The target is a CBS domain-containing protein from the Terrabacteria group.

Target sequence: MLTVADIMTPNVTTIASGATVAEAIDLMQQRQIRALLVEHRSQDMPFGMVTERDIVYTVVARGHNPEKVLVQDIMRQPCISLAPHLTIQEASQVLSDTSMQRAPVVQDGRLLGVISVTDIFMRGISEPALSH

Starting nanobody, numbered sequentially along the chain: QVQLQESGGGLVEAGGSLRLSCLGSGLISNIYDVGWFRQAPGKEREFVASILWKSGIANYADSVKGRFTISRDNAKNTVYLQMSSLKPEDTAVYYCAGFLYDGREVWGQGTQVTVSS

In silico complex, binder last:
Amino acid sequence: MLTVADIMTPNVTTIASGATVAEAIDLMQQRQIRALLVEHRSQDMPFGMVTERDIVYTVVARGHNPEKVLVQDIMRQPCISLAPHLTIQEASQVLSDTSMQRAPVVQDGRLLGVISVTDIFMRGISEPALSH
Amino acid sequence: QVQLQESGGGLVEAGGSLRLSCLGSGLISNIYDVGWFRQAPGKEREFVASILWKSGIANYADSVKGRFTISRDNAKNTVYLQMSSLKPEDTAVYYCAGFLYDGREVWGQGTQVTVSS
């Protein structure tokens, strides 16, 4: 049975909450990635997340200057987290219940990767999950 | 402040059965998943079974499929692990863990299960 750990995207790119959206755009374009995980300021705080869609819809579409907007001003927080032992079905259920397209994968307080609906579609449904 | 407490461990003969309990207290509404893990002497802690708090969807390690059943009693805020057809290799300290939406984990103190041949 495939798990989150088997199909997640490891080596997650992160950004500080106090970075500008311009810095986030540069990083995402340079790394060719669609989302950044926003570091929590302490272990008591949840992660945040900012996506290319968030930036386009909240900054570009509204004509805001990306150099004047901070990641913390537009990020999604709290961003729910998933444990690596969950099956693809379990992870899909949690993403569905929370209306999230992706989540950081965390174990023992450590960030292990990110799992997305794209990861599940591309890598997680090749198994016969529909068989009895 | 979420707390988990295991109970039900003990000594049992091979082929026998035990039921472990994991009682939750405190602000348990933030838990999305409860898992059972075990650690034998000299080995790494390994996954045994888990159950999603809301839906009841369960998952099992291959080594226990067909022998162990995880379930939840909503009225008692308790998760159970029914262990059947026990083998000496099931001998371990069994831990209950809760996984919170914000990424925190809560672990119990563990309960010893010893399976004699």
């Amino acid at each position: 049975m495939l798990t989150v750990a088997d199909i997640m995207t490891p080596n997650v790119t992160t950004i500080a909450s106090g970075a500008t959206v311009a810095e986030a755009i540069d990083l995402m374009q340079q790394r060719q990635i669609r989302a950044l995980l926003v570091e929590h300021r302490s272990q008591d705080m949840p992660f945040g997340m900012v996506t290319e869609r968030d930036i386009v819809y909240t900054v570009v579409a509204r004509g805001h200057n990306p150099e004047k907007v901070l990641v913390q001003d537009i990020m999604r927080q709290p961003c729910i987290s998933l444990a690596p032992h969950l099956t693809i079905q379990e992870a899909s259920q949690v993403l569905s219940d929370t209306s999230m397209q992706r989540a950081p994968v965390v174990q023992d307080g450590r960030l292990l990767g990110v799992i997305s609906v794209t990861d599940i579609f591309m890598r997680g449904i090749s198994e016969p999950a529909l068989s009895h | 402040q979420v707390q988990l407490q295991e109970s039900g461990g003990g000594l049992v003969e091979a082929g026998g059965s035990l039921r472990l309990s994991c009682l939750g207290s405190g602000l348990i509404s933030n838990i999305y998943d409860v898992g059972w893990f075990r650690q034998a002497p000299g080995k790494e802690r390994e996954f045994v079974a888990s159950i999603l708090w809301k839906s009841g969807i369960a998952n099992y390690a291959d080594s226990v499929k067909g022998r162990f059943t995880i379930s939840r009693d909503n009225a008692k805020n308790t998760v159970y692990l029914q262990m059947s057809s026990l083998k000496p290799e099931d001998t371990a300290v069994y831990y209950c863990a809760g996984f919170l939406y914000d990424g925190r984990e809560v672990w119990g103190q563990g309960t010893q299960v010893t399976v004699s041949s």

All structures and effects described here are model predictions, and none has been tested experimentally.

Mutating binder Tyr32 to Trp is flagged as a large predicted affinity loss against the reference, the best design so far and initially the starting nanobody. In CDR1, Tyr32 touches target Leu82 and hydrogen-bonds to the backbone of Ser81 and Ala83. Tryptophan is bulkier and lacks the hydroxyl, which may explain why the mutant cannot be placed reliably.

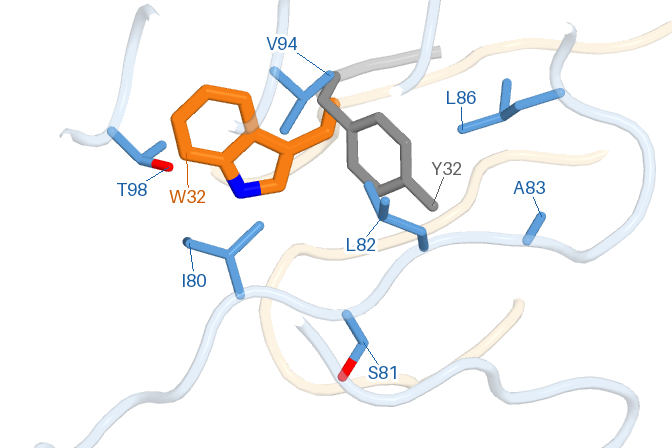
Tyr32 to Trp near target Ser81, Leu82 and Ala83, with the old side chain gray, the new one orange and target residues blue. Throughout, dashed lines are the polar contacts of just the one model drawn; the discussion ignores those that don't recur across predictions.

Binder Asp33 to Trp is a predicted downgrade to binding. This CDR1 aspartate hydrogen-bonds to target His85 and contacts Leu86, but lies near the like-charged Glu90. Tryptophan removes the charge, yet its binding mode is uncertain, possibly because the large ring cannot replace a compact polar contact.

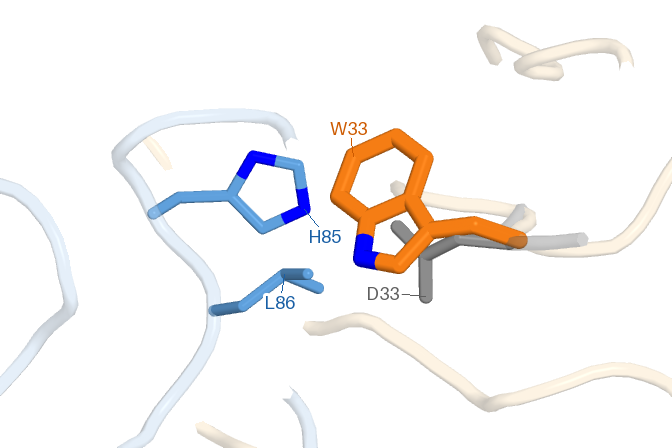
Asp33 to Trp, overlaid on the reference pose, with target His85 and Leu86.

In the Tyr101 to Pro mutant, predicted binding is weaker than in the reference. Binder Tyr101, in CDR3, rests against target Ile80 and shares a backbone hydrogen bond with Ser81. Proline removes the aromatic ring and restricts the backbone, and either change could account for the lack of a dependable pose.

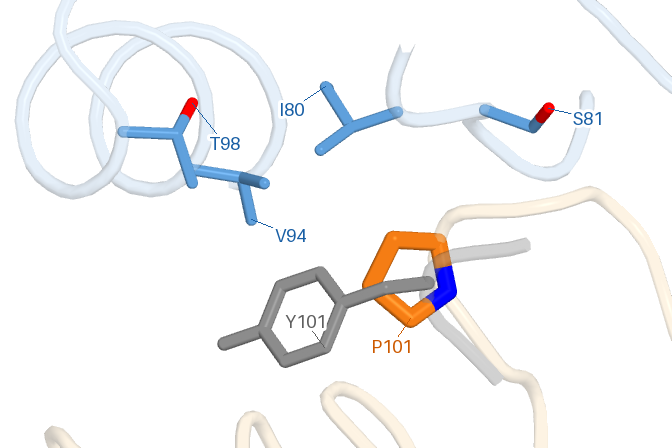
Tyr101 to Pro, overlaid on the reference pose, with target Ile80 and Ser81.

The next mutation, binder Ile57 to Tyr, is expected to hurt binding. In CDR2, Ile57 lies against Gln89 and Gln93 of a target helix. The mutant has no reliable placement, perhaps because a long, rigid ring fits this surface poorly.

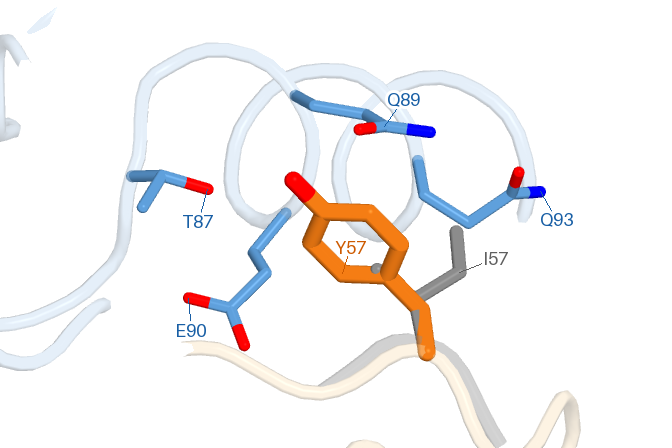
Ile57 to Tyr, overlaid on the reference pose, with target Gln89 and Gln93.

Against the reference, the binder Phe99 to Trp mutant wins on predicted affinity. The larger CDR3 ring keeps the contacts with target Ala83 and His85, reaches Gln107, and hydrogen-bonds to the Val106 backbone, presumably through its indole NH. Elsewhere, binder Tyr32 gains contact with target Ile80, Ile57 with Glu90, and Glu105 with Asp108. Binder Asp33 is no longer close to Glu90, while the hydrogen bonds from Ser50 to Glu90 and from Tyr101 to Ser81 are lost. This mutant becomes the reference.

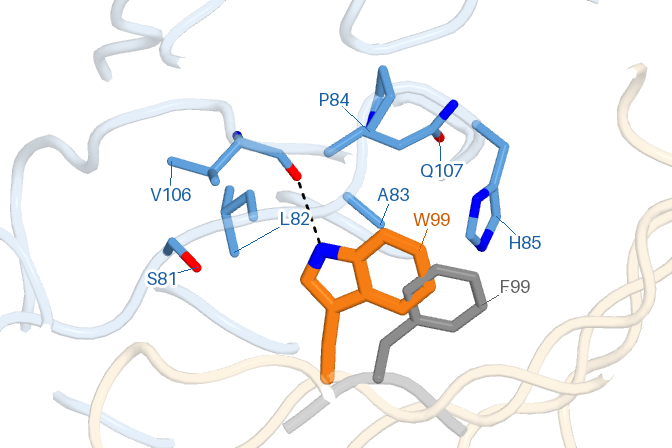
Phe99 to Trp with target Ala83, His85, Val106 and Gln107.

Binder Tyr32 to Phe is flagged as a large predicted affinity loss. Tyr32 now sits against target Ile80, Leu82 and Val94, still bonded to the Ser81 and Ala83 backbone. Phenylalanine lacks only the hydroxyl but yields no trustworthy pose, suggesting that these hydrogen bonds anchor the ring.

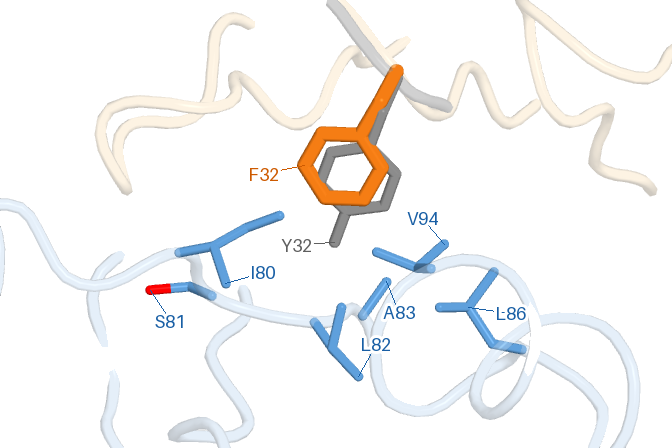
Tyr32 to Phe with target Ile80, Ser81, Leu82, Ala83 and Val94.

Binder Ile57 to Tyr, tried with Trp99 in place, is a large predicted downgrade. Ile57 contacts target Glu90 in this reference, and the tyrosine mutant again cannot be positioned with confidence. The result in both backgrounds suggests that the helix surface suits the smaller aliphatic side chain.

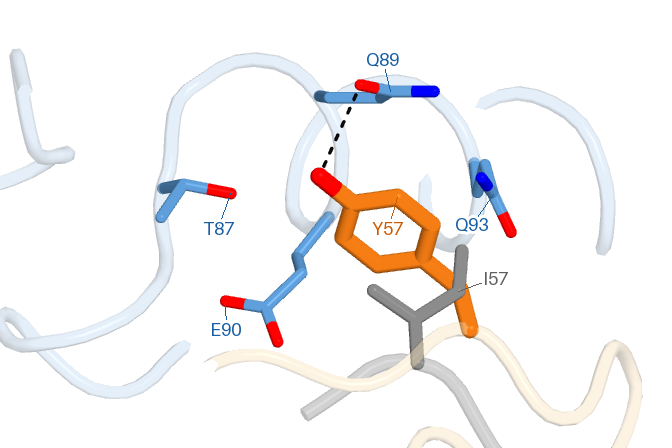
Ile57 to Tyr with target Gln89, Glu90 and Gln93.

In the binder Asp33 to Asn mutant, predicted binding is stronger than in the reference. Asparagine keeps the hydrogen bond to target His85 and restores a Leu86 contact that aspartate no longer makes. A neutral group of similar size is probably easier to bury beside leucine and, unlike tryptophan, preserves the polar fit. Asn33 joins Trp99 in the reference.

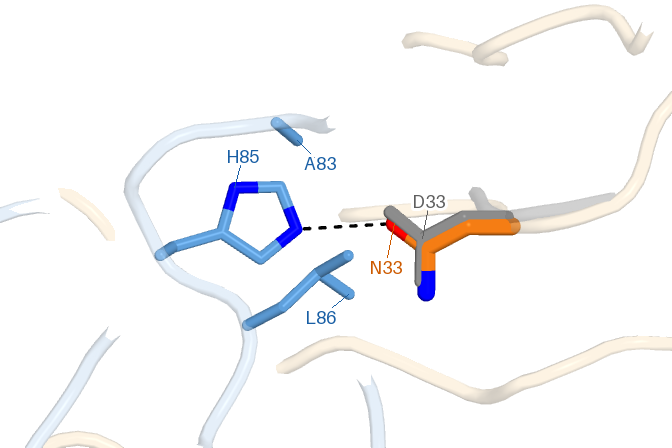
Asp33 to Asn with target His85 and Leu86.

The next mutation, binder Leu52 to Arg, is expected to hurt binding severely. This CDR2 leucine lies against target Glu90 and Gln93. Although arginine could in principle pair with the glutamate, no reliable complex emerges, suggesting that close nonpolar fit matters more here than opposite charge.

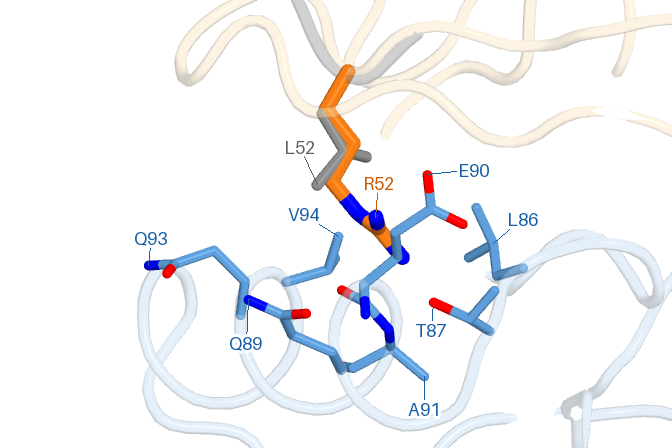
Leu52 to Arg, overlaid on the reference pose, with target Glu90, Gln93 and Val94.

Against the reference, the binder Ser50 to Gly mutant wins on predicted affinity by a wide margin. Ser50, in CDR2, only grazes target His85 and Glu90, and glycine makes no persistent contact, while binder Ser55 gains a hydrogen bond to target Gln93. Removing the side chain may let CDR2 settle against the helix, but the contacts do not fully explain so large a gain. Gly50 is carried forward with Asn33 and Trp99.

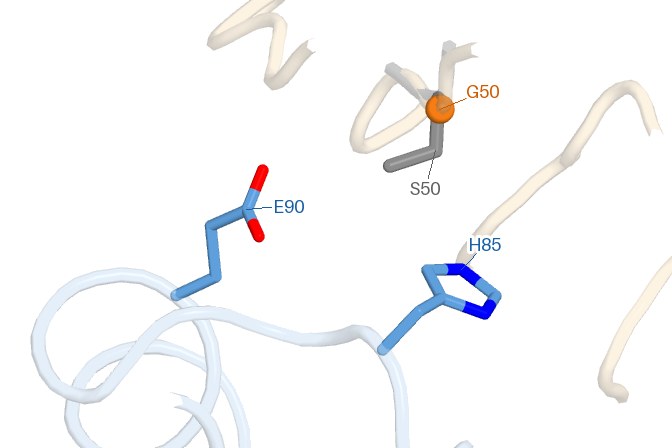
Ser50 to Gly with target His85 and Glu90.

Binder Tyr32 to Arg is flagged as a large predicted affinity loss. Arginine can donate hydrogen bonds, but it would bring a charge among target Ile80, Leu82 and Val94, where tyrosine offers a neutral ring. That mismatch may be why its pose remains unresolved.

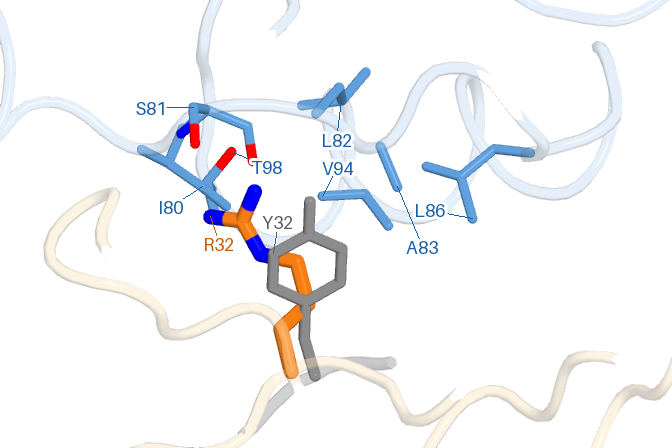
Tyr32 to Arg, overlaid on the reference pose, with target Ile80, Ser81, Leu82, Ala83 and Val94.

Binder Trp99 to Tyr is a large predicted downgrade. Like the original phenylalanine, tyrosine touches target Ala83 and His85 but makes neither the Gln107 contact nor the Val106 hydrogen bond, so its hydroxyl apparently cannot replace the indole NH. Elsewhere, binder Tyr32 trades target Ile80 for Leu86, Ile57 trades Glu90 for Gln89, Leu52 gains Val94, and Ser55 loses its bond to Gln93.

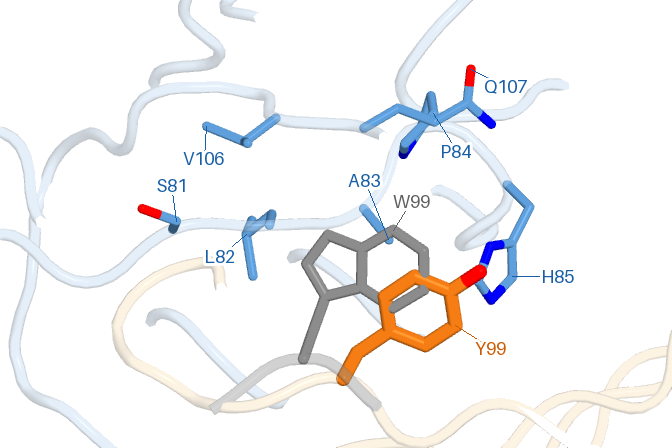
Trp99 to Tyr with target Ala83, His85, Val106 and Gln107.

In the binder Leu52 to Ile mutant, predicted binding is weaker than in the reference. Isoleucine keeps the contact with target Glu90 but loses Gln93, as does binder Ser55, while binder Trp107 gains contact with target Asp108. Isoleucine branches closer to the backbone than leucine, so shape appears to matter here as well as hydrophobicity.

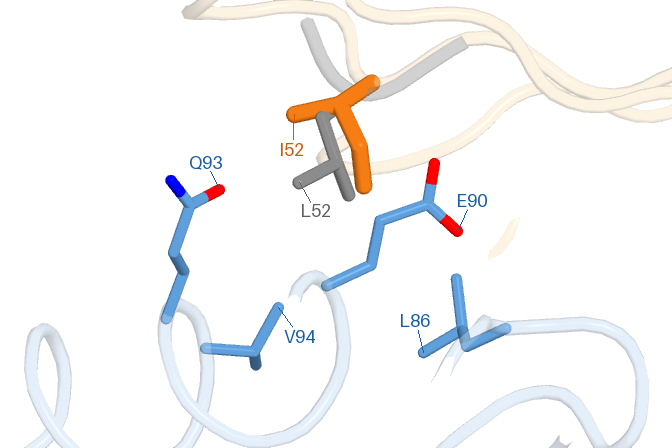
Leu52 to Ile with target Glu90 and Gln93.

The next mutation, binder Tyr32 to Lys, is expected to hurt binding severely. A flexible, charged chain replaces the ring that meets target Ile80, Leu82 and Val94, and no dependable pose results. Together with the other substitutions here, this suggests that the site needs both tyrosine's ring and its hydroxyl.

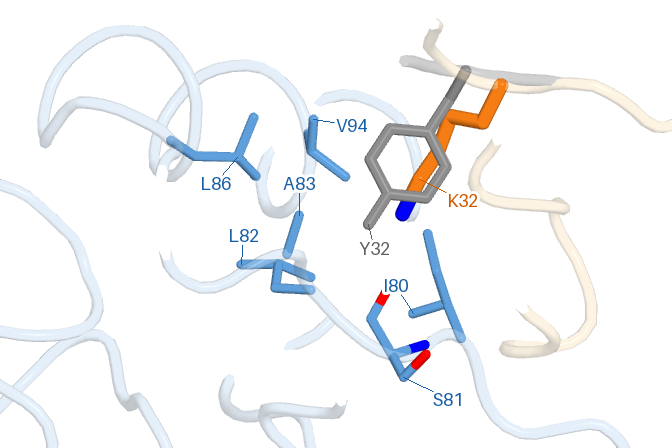
Tyr32 to Lys, overlaid on the reference pose, with target Ile80, Ser81, Leu82, Ala83 and Val94.

Against the reference, the binder Arg104 to His mutant roughly ties on predicted affinity. In CDR3, arginine only brushes target Asp44 and Pro46, whereas histidine hydrogen-bonds to the Asp44 backbone and rests against Pro46. These added loop contacts bring no clear benefit, for reasons that are not apparent, and Arg104 stays.

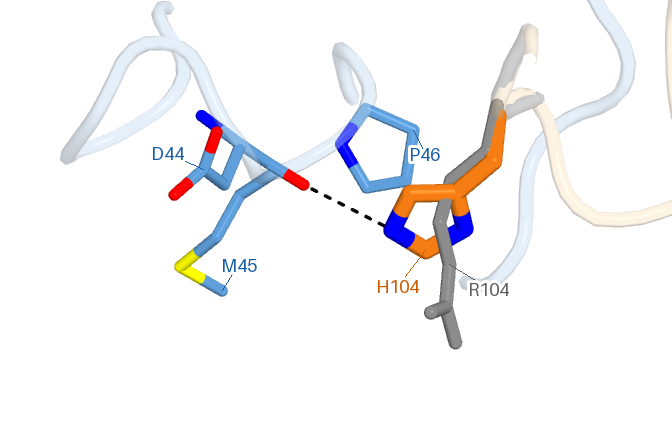
Arg104 to His with target Asp44 and Pro46.

The best design overall combines Asp33 to Asn, Ser50 to Gly and Phe99 to Trp. It has a confidently modelled interface and is predicted to bind far better than the starting nanobody.

Final sequence: QVQLQESGGGLVEAGGSLRLSCLGSGLISNIYNVGWFRQAPGKEREFVAGILWKSGIANYADSVKGRFTISRDNAKNTVYLQMSSLKPEDTAVYYCAGWLYDGREVWGQGTQVTVSS

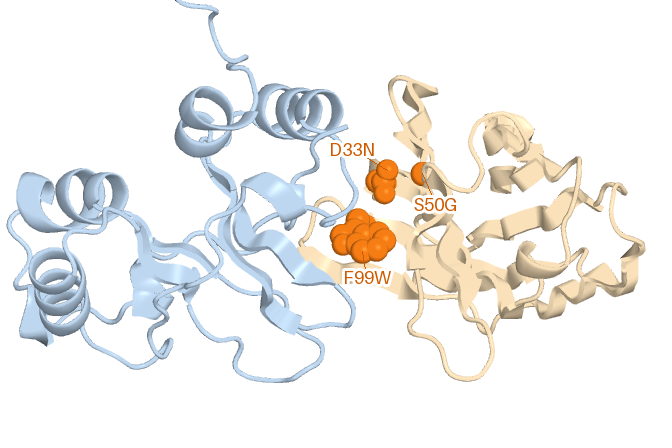
The final complex, with the target pale blue, the binder pale orange and the side chains that differ from the start as orange spheres.

The predictions favor a binder that combines close packing with hydrogen bonds to the target's backbone. Binder position 32 calls for tyrosine, which lies against target Ile80, Leu82 and Val94 while bonding to Ser81 and Ala83. Position 99 calls for tryptophan, which spans target Ala83, His85 and Gln107 and bonds to Val106. Beside target His85 and Leu86, position 33 does best with the compact, neutral amide of asparagine.

Along the target helix bearing Glu90 and Gln93, the predictions favor binder Leu52 and Ile57, with glycine at 50 and Ser55 free to bond to Gln93. In the final model, binder Phe37, Phe47 and Asn59 also engage target His85, Tyr101 meets Ile80 and Thr98, and Arg45 forms a salt bridge with Asp108. Of these, only Tyr101 is probed by mutation.

The changes predicted to weaken binding, and so best avoided, are Trp, Phe, Arg or Lys at binder position 32, bulky aromatics at 33 or 57, Arg or Ile at 52, smaller rings at 99, and proline at 101.